Engineer: The binder covers a loop-rich, partly hydrophobic, partly charged surface of Arabidopsis RNA polymerase II C-terminal domain phosphatase-like 3 (CPL3).

Target: FASQKLSLVLDIDHTLLNSAKFNEVESRHEEILRKKEEQDREKPYRHLFRFLHMGMWTKLRPGIWNFLEKASKLYELHLYTMGNKLYATEMAKLLDPKGVLFNGRVISKGDDGDPLDGDERVPKSKDLEGVMGMESSVVIIDDSVRVWPQHKMNLIAVERYLYFPCSRRQFGLLGPSLLEL

Starting nanobody: EVQLVESGGGLVQPGGSLTLSCAASGFTFSEYWLAWYRQAPGKKRELVAGIYSAGSTMYDDSVKGRFTISRDNAKNSVYLQMNSLRAEDTAVYYCARTETNYGEYYERVWGQGTLVTVSS

In silico complex, binder last:
Amino acid sequence: FASQKLSLVLDIDHTLLNSAKFNEVESRHEEILRKKEEQDREKPYRHLFRFLHMGMWTKLRPGIWNFLEKASKLYELHLYTMGNKLYATEMAKLLDPKGVLFNGRVISKGDDGDPLDGDERVPKSKDLEGVMGMESSVVIIDDSVRVWPQHKMNLIAVERYLYFPCSRRQFGLLGPSLLEL
Amino acid sequence: EVQLVESGGGLVQPGGSLTLSCAASGFTFSEYWLAWYRQAPGKKRELVAGIYSAGSTMYDDSVKGRFTISRDNAKNSVYLQMNSLRAEDTAVYYCARTETNYGEYYERVWGQGTLVTVSS
Repeated sequence: FASQKLSLVLDIDHTLLNSAKFNEVESRHEEILRKKEEQDREKPYRHLFRFLHMGMWTKLRPGIWNFLEKASKLYELHLYTMGNKLYATEMAKLLDPKGVLFNGRVISKGDDGDPLDGDERVPKSKDLEGVMGMESSVVIIDDSVRVWPQHKMNLIAVERYLYFPCSRRQFGLLGPSLLEL
Repeated sequence: EVQLVESGGGLVQPGGSLTLSCAASGFTFSEYWLAWYRQAPGKKRELVAGIYSAGSTMYDDSVKGRFTISRDNAKNSVYLQMNSLRAEDTAVYYCARTETNYGEYYERVWGQGTLVTVSS
């Protein structure tokens, strides 16, 4: 019958990983990234990826592979992003290369919106509509409290994972990014 | 000003073909992902096909093998070749510039839409 596991809803960006487009990365940093990516390929579990087809870099949060393995035994895992389906699909493949963690439980809000509104910016809130199970039995992990105007009792807020300099600037932060350390 | 202008919609019989075009202006076309969405009457808008900046493609399962998305960076254009059309493909088709905005919001630009009607 149905699974007895609780549901765990995972934000993607700044929670599990950090991505940057090629045009957002300065030449001096790209040089460092290429060296780090080459070294990372020699490790049993990769954390730094150069995606030519998407035109972006993605850096996984340390400990993510062990976390997903353990969490999958305790929870039914869901990915939930404000990104669009093109991005969400690629990040799901990256995080679940064997296809055994999420089983299609991927929610992307970035495709929402009415073209007649004319607004390039899409409303920025998440809710548990479309997440299977009772609302009281859902745990949420997200770096952003603001996007969950409801369900704050279910939310475990985590520190933003900001690896790239452009991501730090996006949030108005001073000082070097993790890449620069 | 960022603009996307679709063309090529029309009335076609089941089993027929159409090519949709989308002309883009006001941005560096080669750096963005492009997509075609469609919206049938009374239904939510859905992604039909996407094309990443380097040219890799993605398709909704309902159109795989029948539709082909392509881009021409020299002409700032994206295309949707639709073959073996079915009544279920009847919808307004929208060209979109899509972008990953990492976090709480993102930017997306839509065209005005072009109507495709598949009917005998």

Analyst: Every structure and outcome here is computed, not measured. Numbering is sequential along each chain, with no antibody scheme. Each round mutates the incumbent, the best binder so far.

Engineer: Does asparagine in place of Ala54, with leucine in place of Tyr102, outperform the start?

Analyst: No, it is predicted to underperform. In CDR3, Leu102 reaches beyond target Ser19 to Ala20, Met56 and Tyr87. In CDR2, however, position 54 loses its backbone hydrogen bond to target His53, and binder Trp33 loses its bond to target Met54. Those losses may outweigh the added packing.

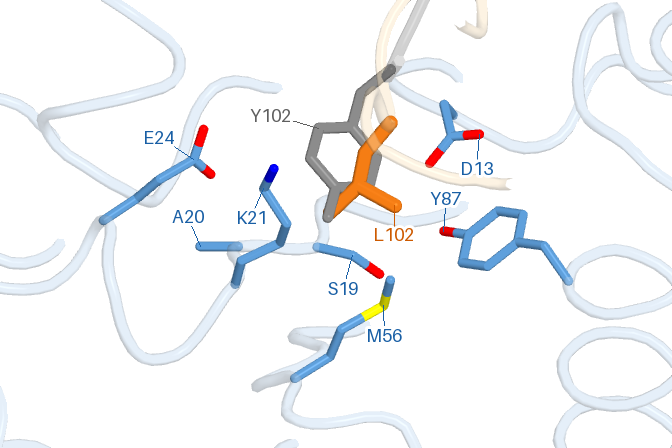
Leucine (orange) in place of Tyr102 (gray), with target Ser19, Met56 and Tyr87 in blue. Throughout, dashed lines are the polar contacts of just the one model drawn; a bond that most other predictions lack is treated as absent in the text.

Engineer: Is asparagine in place of Gly50, with histidine in place of Ser56, bad news?

Analyst: Yes, predicted binding suffers badly. Gly50 grazes target Leu86, and Ser56 rests against target His53. The variant cannot be placed reliably, so neither mutation can be singled out.

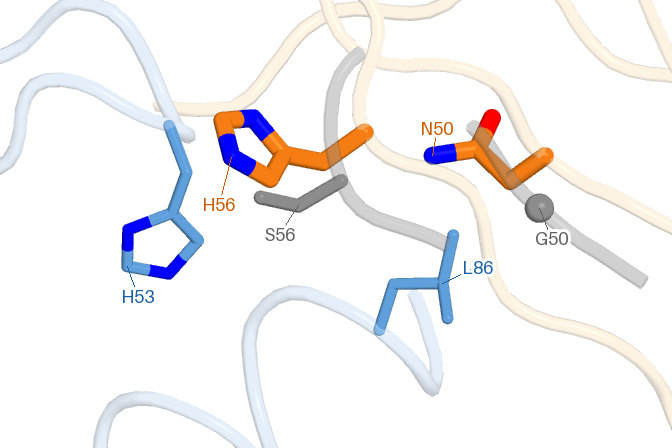
Asparagine and histidine in place of Gly50 and Ser56, with target His53 and Leu86.

Engineer: Where does valine in place of Thr100, with leucine in place of Arg108, stand?

Analyst: About level with the incumbent in the predictions, so neither is kept. Position 100 still touches target Tyr87 and adds Met56. Leu108 gives up arginine's hydrogen bonds to the target backbone at Gly110, Asp111 and Asp112, but binder Arg45 picks up those aspartates, perhaps compensating.

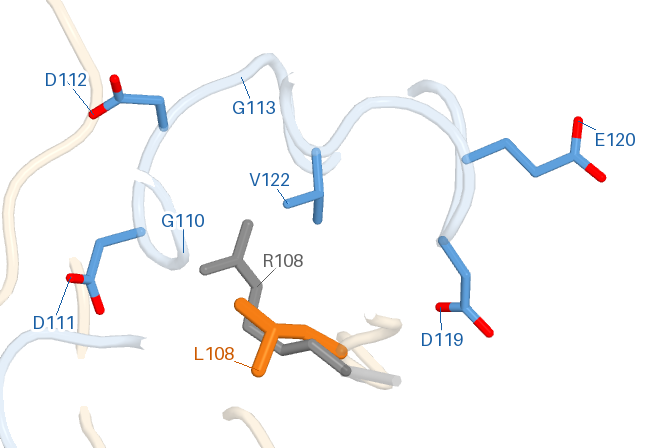
Leucine in place of Arg108, with target Gly110, Asp111 and Asp112.

Engineer: Does histidine in place of Tyr52 weaken binding?

Analyst: Yes, greatly, as modelled. Tyr52 lies against target His53, Met54, Leu86 and Glu90, hydrogen-bonding to Glu90 and the Leu86 backbone. With histidine, no dependable pose emerges; its shorter side chain probably cannot span that patch.

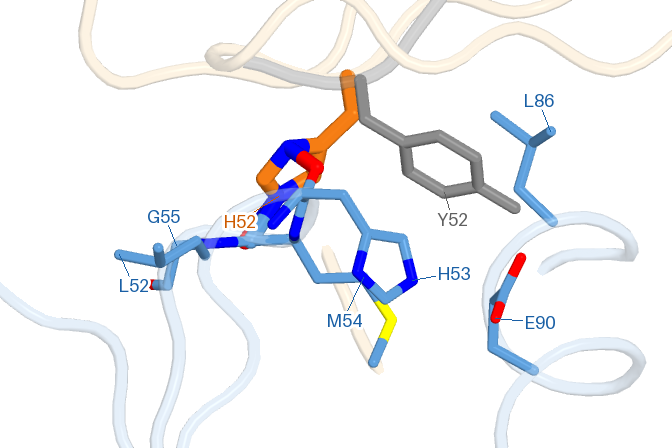
Histidine in place of Tyr52, with target Met54, Leu86 and Glu90.

Engineer: Are histidines in place of Tyr52 and Ser56, plus phenylalanine in place of Tyr106, an upgrade?

Analyst: No, a large predicted downgrade. Tyr106 touches target Gly110, but the new pose is too uncertain to say what phenylalanine does. Losing Tyr52 could alone explain the drop.

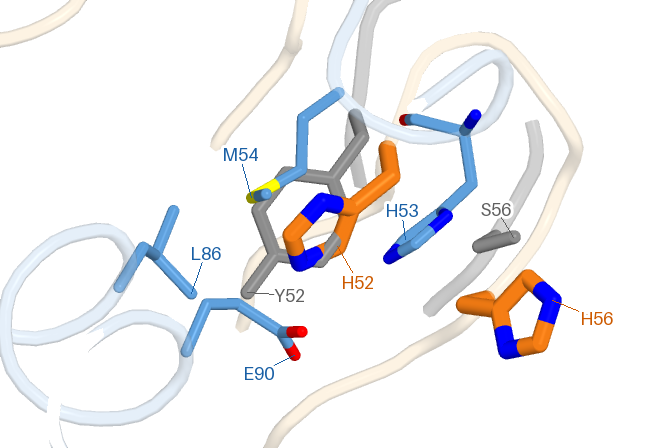
Histidines in place of Tyr52 and Ser56, with target His53, Leu86 and Glu90.

Engineer: Would you expect glycine in place of Ala54, with threonine in place of Glu107, to loosen the hold?

Analyst: No, the predicted hold tightens, and both carry forward. Gly54 sheds alanine's packing on target His53 but keeps the backbone bond. Thr107 has no steady contact, giving up a salt bridge with target Arg121 but removing a negative charge beside target Glu120. Relieved repulsion may help, though neither mutation is isolated.

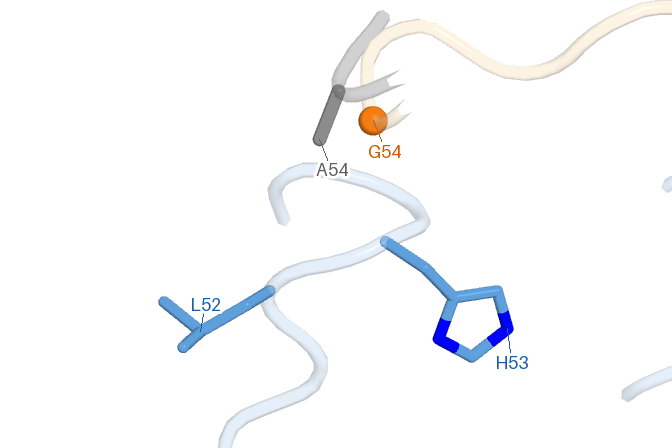
Glycine in place of Ala54, with target Leu52 and His53.

Engineer: Do histidines in place of Thr98 and Arg108 outperform the incumbent?

Analyst: No, they are predicted to underperform. His98 keeps the hydrogen bond to target Asn84 and adds packing there and on Leu86. His108 trades bonds to the target backbone for contact with Leu116. The binder shifts and its Glu99 loses a salt bridge to target Lys21, which may contribute.

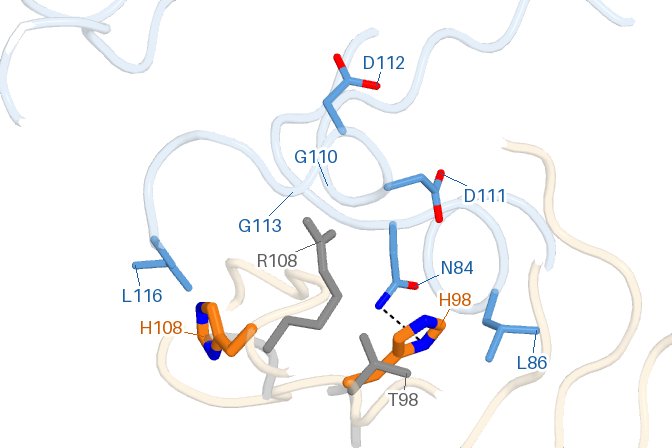
Histidines in place of Thr98 and Arg108, with target Asn84, Asp111 and Leu116.

Engineer: Is tryptophan in place of Gly50 bad news?

Analyst: Yes, predicted binding suffers severely. Glycine only brushes target Leu86, and the variant has no trustworthy placement. Together with the asparagine round, this suggests little room for a side chain.

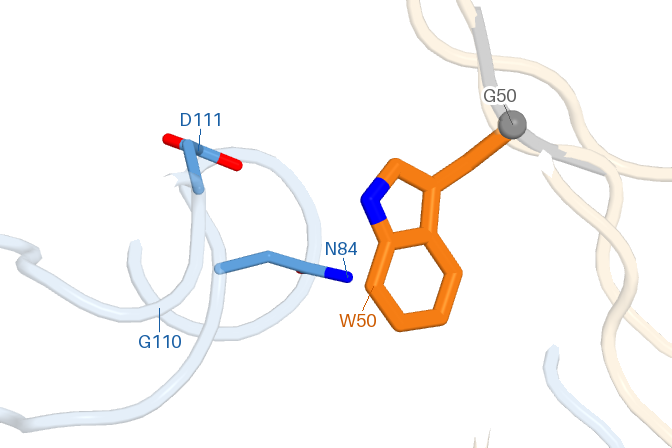
Tryptophan in place of Gly50, the old binder overlaid on the new pose, with target Asn84, Gly110 and Asp111.

Engineer: Where does tyrosine in place of Trp33 stand?

Analyst: Far behind the incumbent, by prediction. This CDR1 tryptophan covers target Met54, Met56, Leu86 and Tyr87 and hydrogen-bonds to the Met54 backbone. Tyrosine merely skims target Asn84 and Asp111 in a shifted pose, so being aromatic seems insufficient.

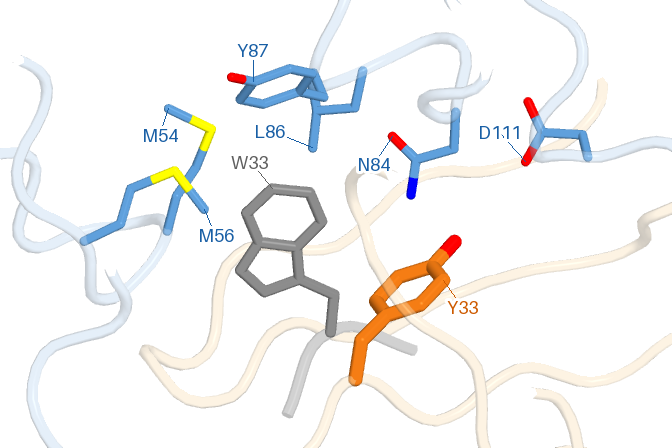
Tyrosine in place of Trp33, with target Met54, Leu86 and Tyr87.

Engineer: Does isoleucine in place of Trp33, with asparagine in place of Arg108, weaken binding?

Analyst: Yes, in the model it does. The pose moves, and of tryptophan's partners Ile33 retains only target Leu86. Its side chain is hydrophobic but smaller, and cannot donate a hydrogen bond. Asn108 also loses arginine's bonds to the target backbone, so either mutation could contribute.

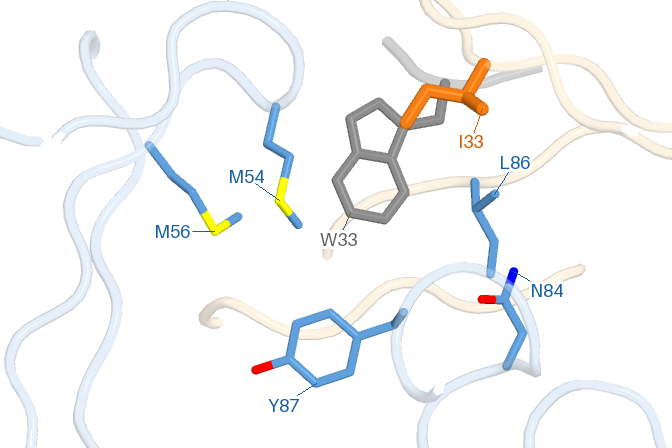
Isoleucine in place of Trp33, with target Met54, Leu86 and Tyr87.

Engineer: Is phenylalanine in place of Tyr105, with aspartate in place of Arg108, an upgrade?

Analyst: Yes, a predicted upgrade, and both are kept. Tyr105 hardly reaches target Arg146. In a shifted pose, Phe105 settles against target Lys21, Met56 and Tyr87 and makes a backbone-to-backbone bond with Asn84. Asp108 has no lasting contact. The new seating plausibly outweighs arginine's lost bonds, but either mutation might cause it.

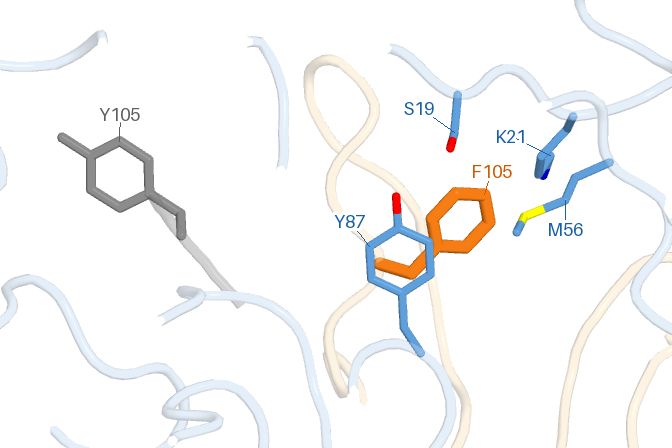
Phenylalanine in place of Tyr105, the old binder overlaid on the new pose, with target Lys21, Met56 and Tyr87.

Engineer: Would histidine in place of Phe105 loosen the hold?

Analyst: No, the computed hold tightens, making this the incumbent. His105 keeps target Met56, Tyr87 and the Asn84 bond but leaves Lys21. That lysine switches its salt bridge from binder Glu99 to Glu31 and gains a hydrogen bond with binder Thr100. A smaller, more polar ring may suit this neighbourhood.

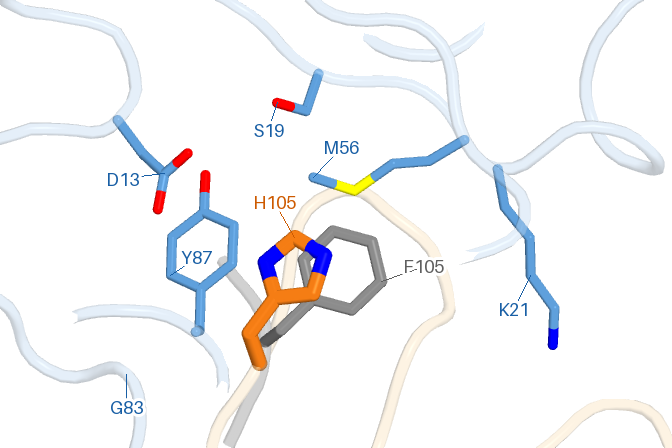
Histidine in place of Phe105, with target Lys21, Met56 and Tyr87.

Engineer: Does asparagine in place of His105 outperform the incumbent?

Analyst: No, predicted performance is on par, and histidine stays. Asn105 preserves the bond to target Asn84 and the Tyr87 contact. It loses target Met56, which binder Trp33 now touches, so a ring appears optional.

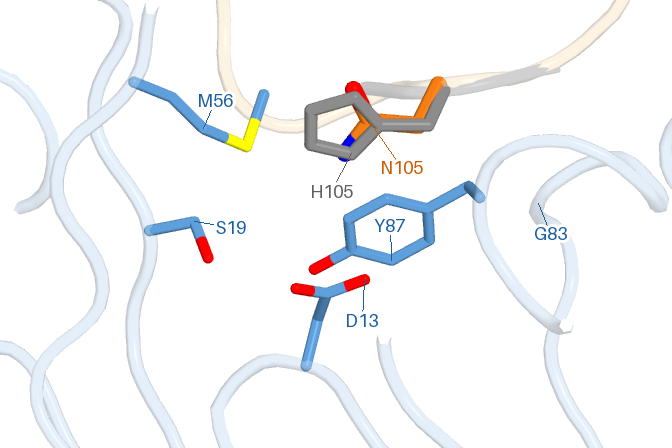
Asparagine in place of His105, with target Met56 and Tyr87.

Engineer: Is isoleucine in place of Trp33, with glutamine in place of Tyr52, bad news?

Analyst: Yes, predicted binding falls sharply. Both aromatics cover target Met54 and Leu86, and without them no credible pose appears, probably because the replacements cannot cover that hydrophobic patch.

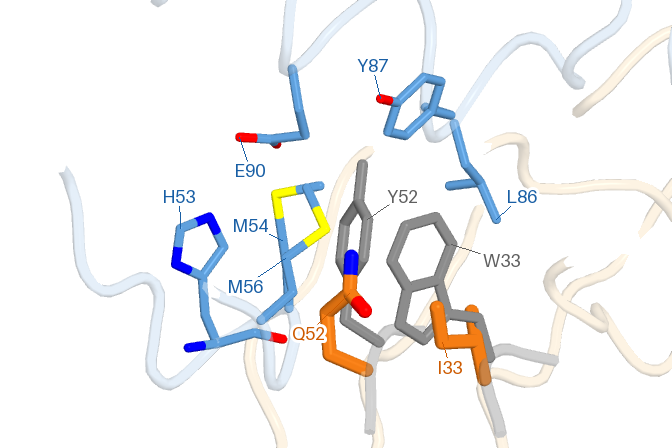
Isoleucine and glutamine in place of Trp33 and Tyr52, with target Met54, Leu86 and Tyr87.

Engineer: Which design comes out best?

Analyst: The one carrying Gly54, His105, Thr107 and Asp108, predicted to bind far better than the start.

Its sequence: EVQLVESGGGLVQPGGSLTLSCAASGFTFSEYWLAWYRQAPGKKRELVAGIYSGGSTMYDDSVKGRFTISRDNAKNSVYLQMNSLRAEDTAVYYCARTETNYGEHYTDVWGQGTLVTVSS

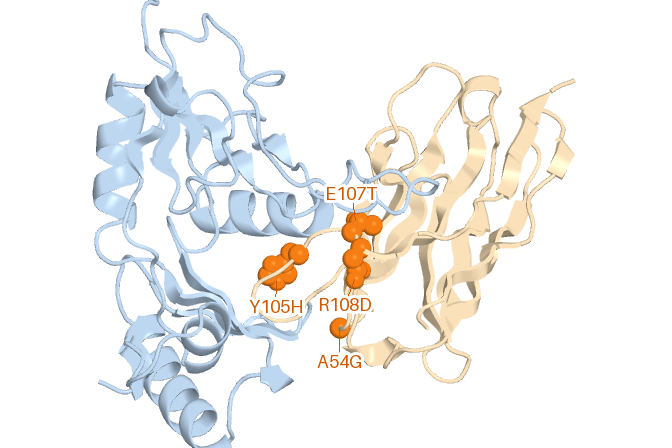
The final complex, with the target pale blue, the binder pale orange and side chains changed from the start as orange spheres.

Engineer: What does this target want from a binder?

Analyst: The predictions favor large, hydrogen-bonding aromatics, binder Trp33 and Tyr52, over target Met54 and Leu86. Nearby they favor glycine at binder positions 50 and 54, with the backbone bond to target His53 intact. Binder position 105 suits a compact polar residue against target Tyr87.

In the best model, binder Glu31, Thr100 and Asn101 engage target Lys21, neutral binder Thr107 bonds to target Asn84 and Gly110, and framework Tyr37 and Arg45 hold the target's Asp111 loop. Arginine at binder position 108 appears dispensable. The predictions argue against shrinking either aromatic or adding bulk at 50 and, more tentatively, against placing negative charge beside target Glu120.